# A nanobody against the tryptophan site of holo-[acyl-carrier-protein] synthase

A tryptophan on a helix, with arginines on either side, marks this site on bacterial holo-[acyl-carrier-protein] synthase, the enzyme that attaches phosphopantetheine to acyl carrier protein. All structures and binding effects described here come from computed models of the complex, not from measurements.

Target sequence: MAVYGIGIDLVRVDRIGAGLQRWGARFLDRLFTPQEQQACSAKAAQVPCLAMRFAAKEAFAKALGTGIRAPLHWRDMEVRNDAAGRPYVVLSQRARRFVEERGVRSWHVSLTDDGLYGAAVVVLEGDPTDSSRTSDPHVTDGEEAEHHAPGNRLGNG

Starting nanobody: EVQLVESGGGQVETGGSLRLSCQASGSIDSIDLMAWFRQRPGKEREFVATIWTDDGDTTYGSSVKGRFTISRDNAKSTVYLQMNSLKPEDTAVYYCYAFTDYGESWGQGTQVTVSS

Backbone model:
Amino acid sequence: MAVYGIGIDLVRVDRIGAGLQRWGARFLDRLFTPQEQQACSAKAAQVPCLAMRFAAKEAFAKALGTGIRAPLHWRDMEVRNDAAGRPYVVLSQRARRFVEERGVRSWHVSLTDDGLYGAAVVVLEGDPTDSSRTSDPHVTDGEEAEHHAPGNRLGNG
Amino acid sequence: EVQLVESGGGQVETGGSLRLSCQASGSIDSIDLMAWFRQRPGKEREFVATIWTDDGDTTYGSSVKGRFTISRDNAKSTVYLQMNSLKPEDTAVYYCYAFTDYGESWGQGTQVTVSS
């Protein structure tokens, strides 16, 4: 398993705040899943929480090299936390298929903020030559079928 | 940064039509959403229409729904507002808006006057 790609993103907290102030629920419903909205609303610092998740989604798309668009759209990615509080990204079925077809096998995320910026780094693991469309049985390493595990899908966030 | 330039404003009779254009330049890949707002005489600026740049999803203010259509030419990064069945109460300065990686950007506005 090799590094497929790395993405990093910085997001101004006040930009996210401006979006929330301008558009309210329309902004939230477009960019974040209900679980993410609830998780961030329970925190004393809602807007930094949203900024970090926004950054995570941008970083994921950068690591993949595709931008945020169907089938890897904003709500196709959901940032959760496990029981230890570690962040991980859950993909929708269509997004998971999309990244697996491109050779991605697993992914990892880390988040931070300083009150002014939210930041995220995403590491994708896999082999760019190991896609479902271009796989050659002669070079397959023997891992089975749609075998790919979604990133750090441990615990409940 | 993103710069927005509106055009297409002018004078038109009640029941007429007008098409506004807004051309974005600069860091246009950073634009998540474009919109039109308007400020009617003596009123605060109000939402007219939005379009998300990734999938073209649109929404409209209740006073213009069914009469106005927002659209986007992805190749030129231009957003349009087709205004049909115009009424005197549509008289306003119309502002183009973009939500970007750098925050909010506004155009300088274009005047639309609907004569009775």

Residues are numbered sequentially along each chain, not by an antibody scheme. In the starting model, the binder surrounds target Trp23 with Leu33 and Ala35 of CDR1, Thr50 of CDR2, Tyr97 of CDR3, and framework residues Phe37 and Phe47. Binder Asp54, Asp55 and Asp57 form salt bridges with target Arg30, while CDR3 runs past target Arg15 and Arg22. Each mutant is built on the running best, initially this design, and compared with it.

## CDR1 and CDR2 at target Trp23 and Arg30

With Ser30→Trp + Ala35→Met + Trp52→Thr, predicted affinity falls sharply. Beforehand, binder Ser30 grazes target Arg15, Ala35 sits against target Trp23, and Trp52 lies on target Arg30. The mutant cannot be placed reliably, so its contacts are unknown. Crowding at position 35 and loss of the ring at 52 are both plausible causes.

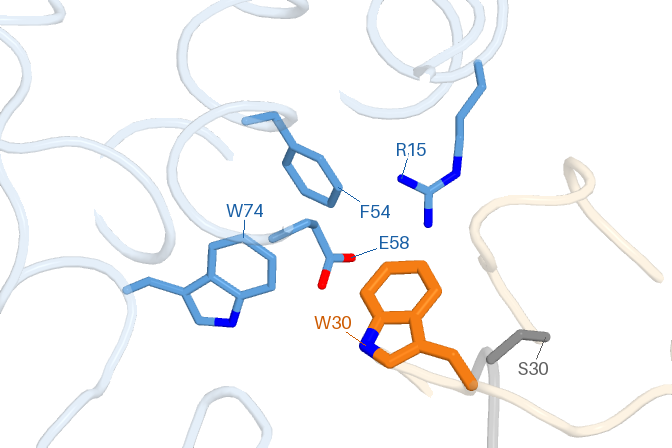
Ser30→Trp overlaid on the earlier pose near target Arg15, Phe54, Glu58 and Trp74, with the old side chain gray, the new one orange and target residues blue. Dashes in these pictures mark polar contacts in a single prediction; only those that persist from model to model count as bonds in the text.

Leu33→Phe alone lowers predicted affinity. Either side chain rests on target Trp23, and the mutant adds packing of binder Trp52 on target Leu31 and binder Glu104 on target Arg22. These contacts do not explain the decline.

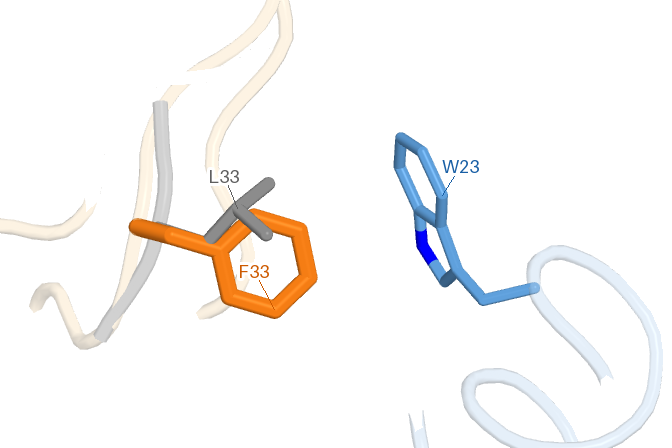
Leu33→Phe beside target Trp23.

For Thr50→Ile + Asp55→Phe + Gly103→Trp, predicted affinity falls. Binder Ile50 still meets target Trp23, but Phe55 exchanges a salt bridge to target Arg30 for packing on the target loop at Ile68, Arg69, Ala70 and His73. Binder position 103 stays peripheral. Hydrogen bonds to target His73 and Arg12 disappear, as does contact with target Ala18, suggesting that the new packing does not repay what is lost. The starting design remains the running best.

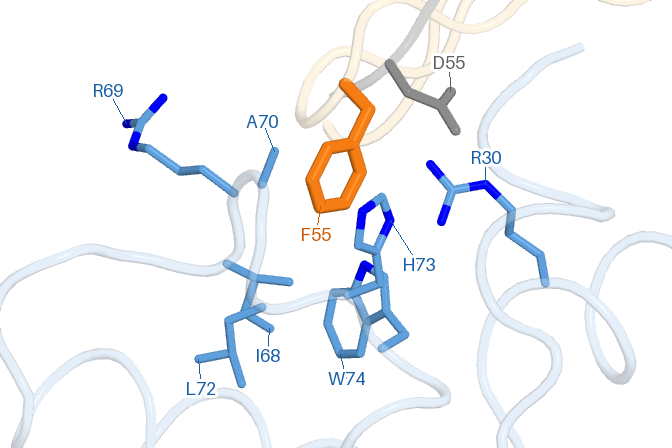
Asp55→Phe with target Arg30 and residues from Ile68 to Trp74.

## The CDR3 edge and the CDR2 loop

With Asp29→Ser + Tyr102→Ser, predicted affinity rises, and this mutant becomes the running best. Binder position 29 has no stable target contact in either form, and position 102 keeps its backbone hydrogen bond to target Arg12. That bond evidently does not need the tyrosine ring, but the contacts offer no reason for the gain, and neither mutation can be credited separately.

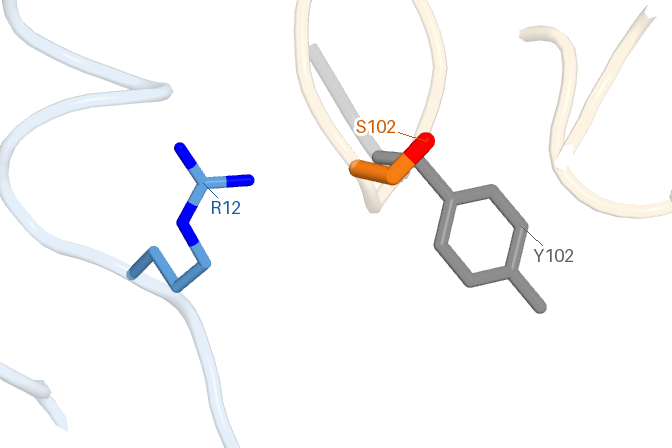
Tyr102→Ser beside target Arg12.

Trp52→Tyr + Tyr97→Arg + Thr100→Ser sends predicted affinity steeply down and leaves no dependable model of the complex. In the running best, binder Trp52 covers target Arg30 and Leu31, Tyr97 both packs against and hydrogen-bonds to target Trp23, and Thr100 has a backbone hydrogen bond to target Arg15. Replacing an aromatic ring with a positive charge on this arginine-rich face may be costly, though the other mutations could contribute.

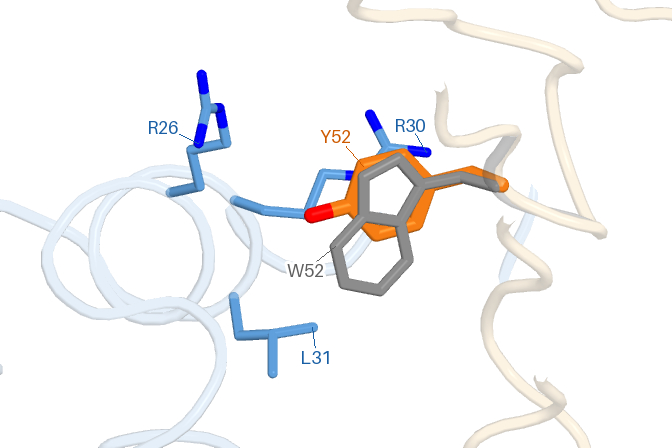
Trp52→Tyr overlaid on the earlier pose, with target Arg26, Arg30 and Leu31.

When Leu33→Phe is made on the design carrying Ser29 and Ser102, predicted affinity falls. The ring takes over leucine's contact with target Trp23, and binder Tyr97 gains packing on target Arg22. No lost contact accounts for the result.

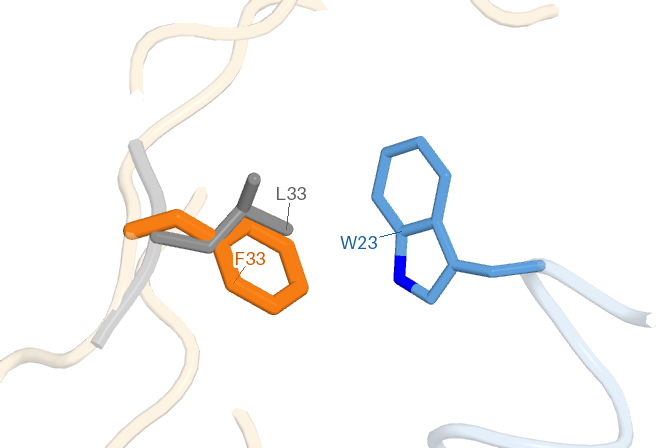
Leu33→Phe next to target Trp23.

Asp54→Val lowers predicted affinity. The binder's aspartate forms a salt bridge with target Arg30 and a hydrogen bond to target Trp74, whereas valine only leans on target Arg69. Valine's side chain can neither pair with a charge nor accept a hydrogen bond, so this single mutation suggests that the polar interactions are worth more here than a small hydrophobic contact.

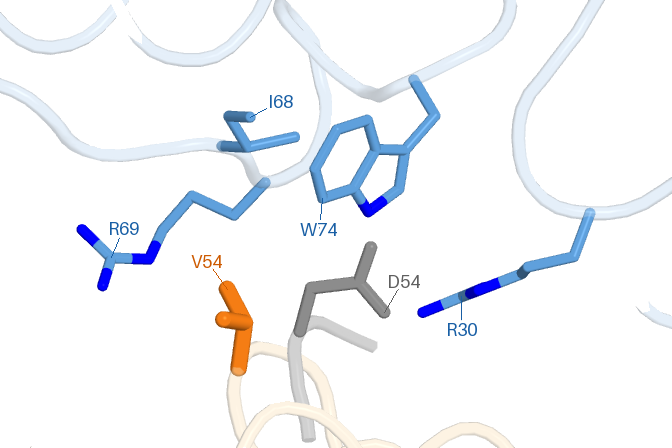
Asp54→Val among target Arg30, Ile68, Arg69 and Trp74.

Thr50→Gly + Ser102→Leu brings a fall in predicted affinity. Glycine gives up the threonine's contact with target Trp23, and leucine merely brushes target Arg12, where serine has a backbone hydrogen bond. Either loss could be responsible, and the running best keeps Thr50 and Ser102.

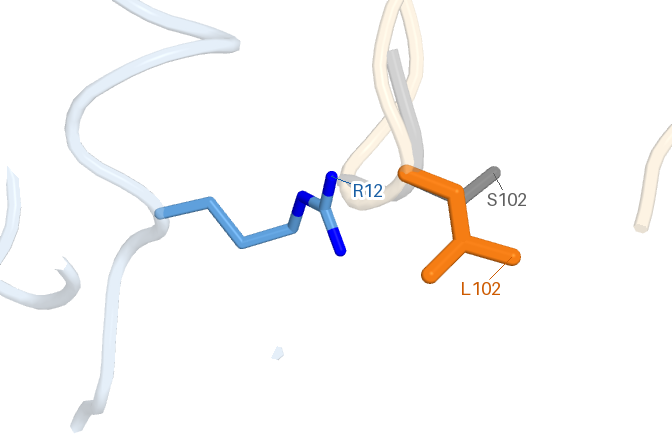
Ser102→Leu near target Arg12.

## From target Trp23 to Phe54 and Glu58

With Leu33→Phe + Thr100→Ser, predicted affinity falls. Binder position 33 still lies against target Trp23, and position 100 retains its backbone hydrogen bond to target Arg15. The contacts reveal no cause, although the outcome matches that of Leu33→Phe alone.

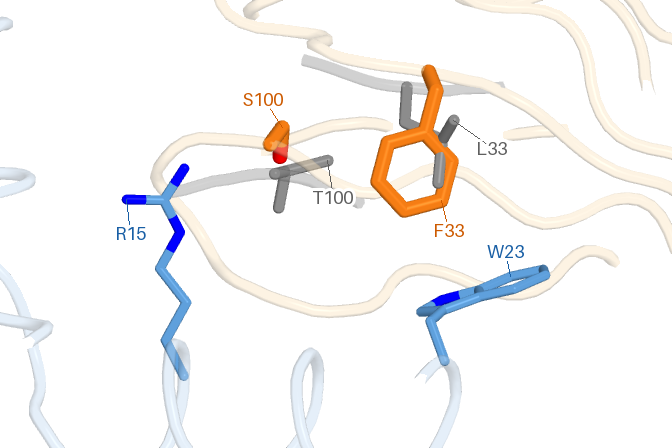
Leu33→Phe + Thr100→Ser with target Arg15 and Trp23.

For Asp32→Val + Leu33→Phe + Asp101→Ser, predicted affinity rises, and all three mutations enter the running best. Binder Asp32 pairs with target Arg15 but also sits near the like charge of target Glu58. Valine instead packs against target Phe54 and Trp74. Binder Ser101 also reaches target Phe54, whereas Asp101 only skims target Arg12 and Arg15. Binder Phe33 stays on target Trp23.

Elsewhere, binder Asp54 gains packing on target Ile68 and Trp74, Tyr97 gains it on target Arg22, and Thr100 loses its backbone bond to target Arg15. A reasonable inference is that neutral side chains suit an aromatic patch bordered by a glutamate better than acids do. Phe33 may help in this setting or may simply be carried along.

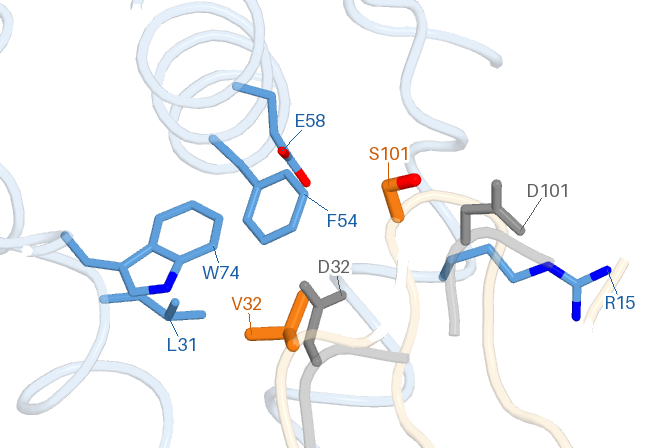
Asp32→Val + Asp101→Ser with target Arg15, Leu31, Phe54, Glu58 and Trp74.

Thr50→Phe + Trp52→Tyr + Thr59→Tyr produces a large fall in predicted affinity. Binder Phe50 keeps contact with target Trp23 and, along with Tyr59, packs against target Arg26. Binder Tyr52 stays on target Arg30 and hydrogen-bonds to the backbone of target Arg26, but lacks tryptophan's contact with target Leu31. Binder Asp54 also leaves target Ile68. The added rings may disturb how CDR2 sits, despite the new contacts they make.

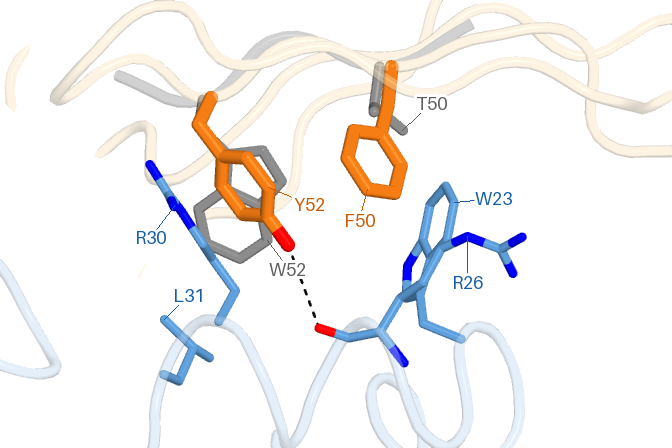
Trp52→Tyr + Thr50→Phe with target Trp23, Arg26, Arg30 and Leu31.

With Val32→Leu + Ser101→Gly + Ser102→Tyr, predicted affinity falls. Leucine retains target Phe54 and Trp74 and adds Leu31, but glycine has little hold on target Phe54. Binder position 102 keeps its backbone hydrogen bond, which in this background goes to target Arg15. Binder Asp54 loses packing on target Ile68 and Trp74. The longer leucine may displace CDR2, or glycine may loosen CDR3, and this mutant cannot distinguish the two.

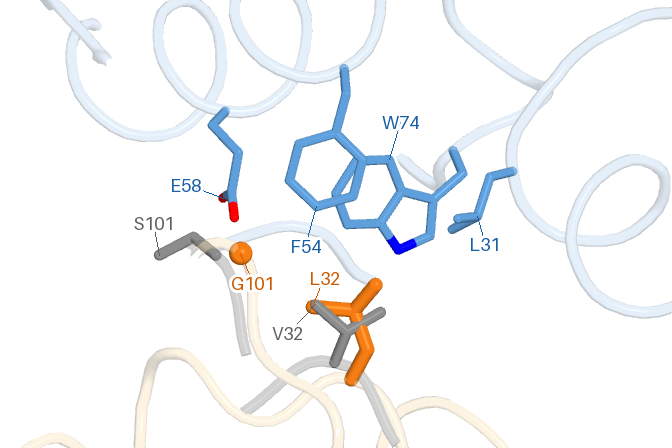
Val32→Leu + Ser101→Gly with target Leu31, Phe54, Glu58 and Trp74.

## CDR3 along the target helix

Tyr97→Leu + Phe99→Glu + Ser102→Trp lowers predicted affinity greatly. Binder Leu97 scarcely reaches target Trp23, giving up tyrosine's hydrogen bond and its packing there and on target Arg22. Glu99 forms a salt bridge with target Arg15 but abandons target Gly19, Phe27 and Phe54. Trp102 loses the backbone bond to target Arg15, and binder Asp54 loses a hydrogen bond to target His73. New hydrogen bonds from binder Thr100 and Ser101 apparently cannot make up for these losses.

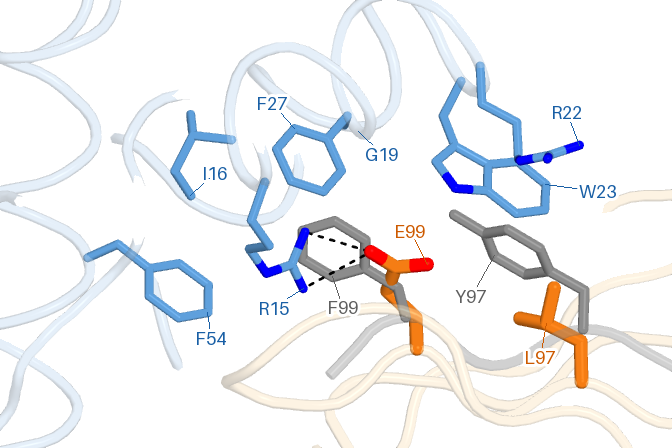
Phe99→Glu + Tyr97→Leu with target Arg15, Gly19, Arg22, Trp23, Phe27 and Phe54.

With Thr100→Ser alone, predicted affinity rises, making this mutant the running best. Neither residue holds a lasting contact with the target, so direct interactions do not explain the gain. Removing threonine's methyl group might let CDR3 settle differently. Any such benefit may depend on context or be outweighed by other changes, since the same mutation appears in two rejected mutants.

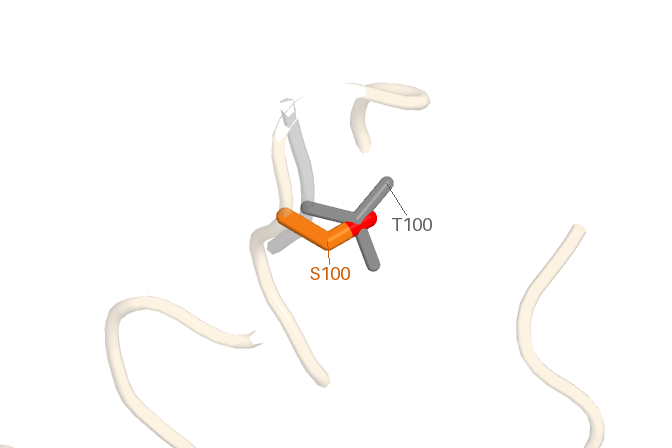
Thr100→Ser, with no target residue near enough to be drawn.

Tyr97→Leu by itself makes predicted affinity fall. Tyrosine lies against target Arg22 and Trp23 and hydrogen-bonds to the latter, while leucine makes only glancing contact with that tryptophan. Binder Ala35 also loses target Trp23, and binder Phe99 loses target Arg15. The ring's reach and its hydroxyl probably both help to seat this part of the interface.

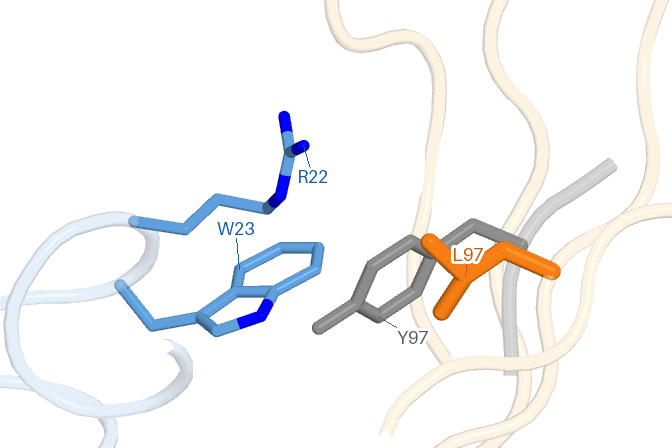
Tyr97→Leu beside target Arg22 and Trp23.

For Phe99→Gly, predicted affinity falls sharply. In the running best, the binder's phenylalanine touches target Arg15, Ile16, Gly19, Phe27 and Phe54, and without it no trustworthy binding arrangement emerges. Target Gly19 has no side chain and probably leaves a hollow on the helix, which the ring fills as an anchor.

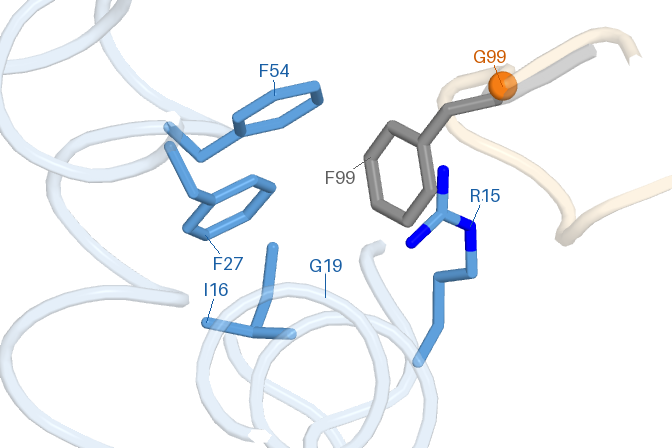
Phe99→Gly with target Arg15, Ile16, Gly19, Phe27 and Phe54.

Phe33→Arg + Tyr97→Leu causes a steep fall in predicted affinity, and the binder's placement becomes uncertain. The mutations remove one ring from target Trp23 and Phe27 and another from target Arg22 and Trp23. The fall exceeds that for Tyr97→Leu alone, suggesting an added cost for putting a positive charge against aromatic residues flanked by arginines.

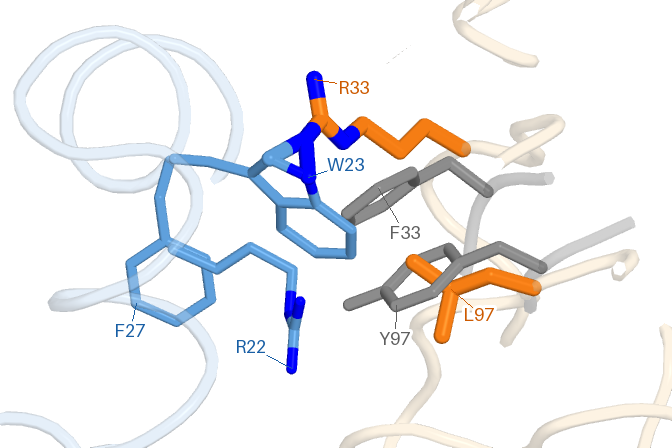
Tyr97→Leu + Phe33→Arg with target Arg22, Trp23 and Phe27.

With Ser30→Lys + Tyr97→Trp + Phe99→Val, predicted affinity falls far below that of the running best. Binder Ser30 only grazes target Glu58 beforehand, whereas Tyr97 and Phe99 are closely engaged with the target helix. The mutant's pose is too uncertain to assign contacts. Valine may be too small for position 99 and tryptophan too bulky for 97, but neither effect is isolated.

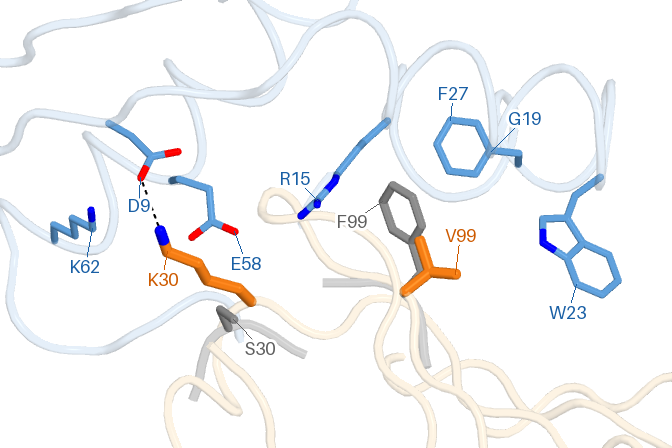
Phe99→Val + Ser30→Lys with target Arg15, Gly19, Trp23, Phe27, Glu58 and Lys62.

## The whole interface

The best design overall carries Asp29→Ser + Asp32→Val + Leu33→Phe + Thr100→Ser + Asp101→Ser + Tyr102→Ser, and its complex is modelled with confidence. Its predicted affinity is far above that of the starting nanobody.

Final sequence: EVQLVESGGGQVETGGSLRLSCQASGSISSIVFMAWFRQRPGKEREFVATIWTDDGDTTYGSSVKGRFTISRDNAKSTVYLQMNSLKPEDTAVYYCYAFSSSGESWGQGTQVTVSS

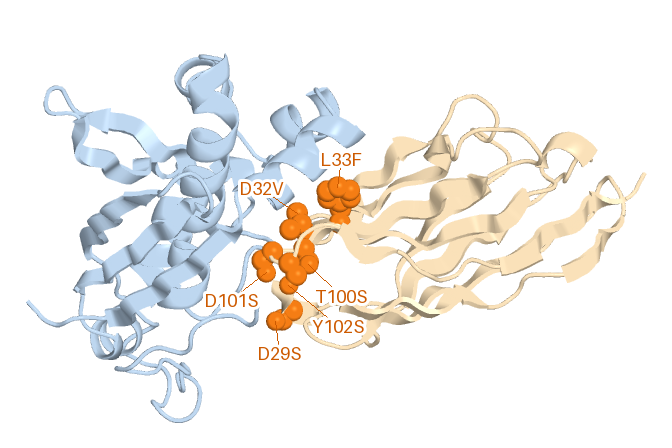
The final complex, with the target pale blue, the binder pale orange and side chains that differ from the start shown as orange spheres.

The predictions favor aromatic side chains against the target helix, most clearly binder Phe99 over target Gly19 and binder Tyr97 at target Arg22 and Trp23. Binder Ala35, Phe37, Phe47 and Thr50 line the space around that tryptophan, while binder Glu104 and Trp106 meet target Arg22, though none of these is tested alone. Binder Phe33 is favored only together with Val32 and Ser101.

Charge preferences are local. At target Arg30, the models favor keeping binder Trp52 and the CDR2 aspartates, with the most direct evidence for Asp54. Near target Phe54 and Glu58, they favor compact, neutral residues at binder positions 32 and 101. Serines at binder positions 29, 100 and 102 also belong to the preferred design, for reasons the contacts leave open.

The predictions argue against shrinking the binder's rings at 97 and 99 or trading its CDR2 salt bridges for hydrophobic contacts. On the weaker evidence of combined mutations, they also disfavor added bulk at binder positions 35 and 50, large side chains at 102, and arginine facing target Trp23.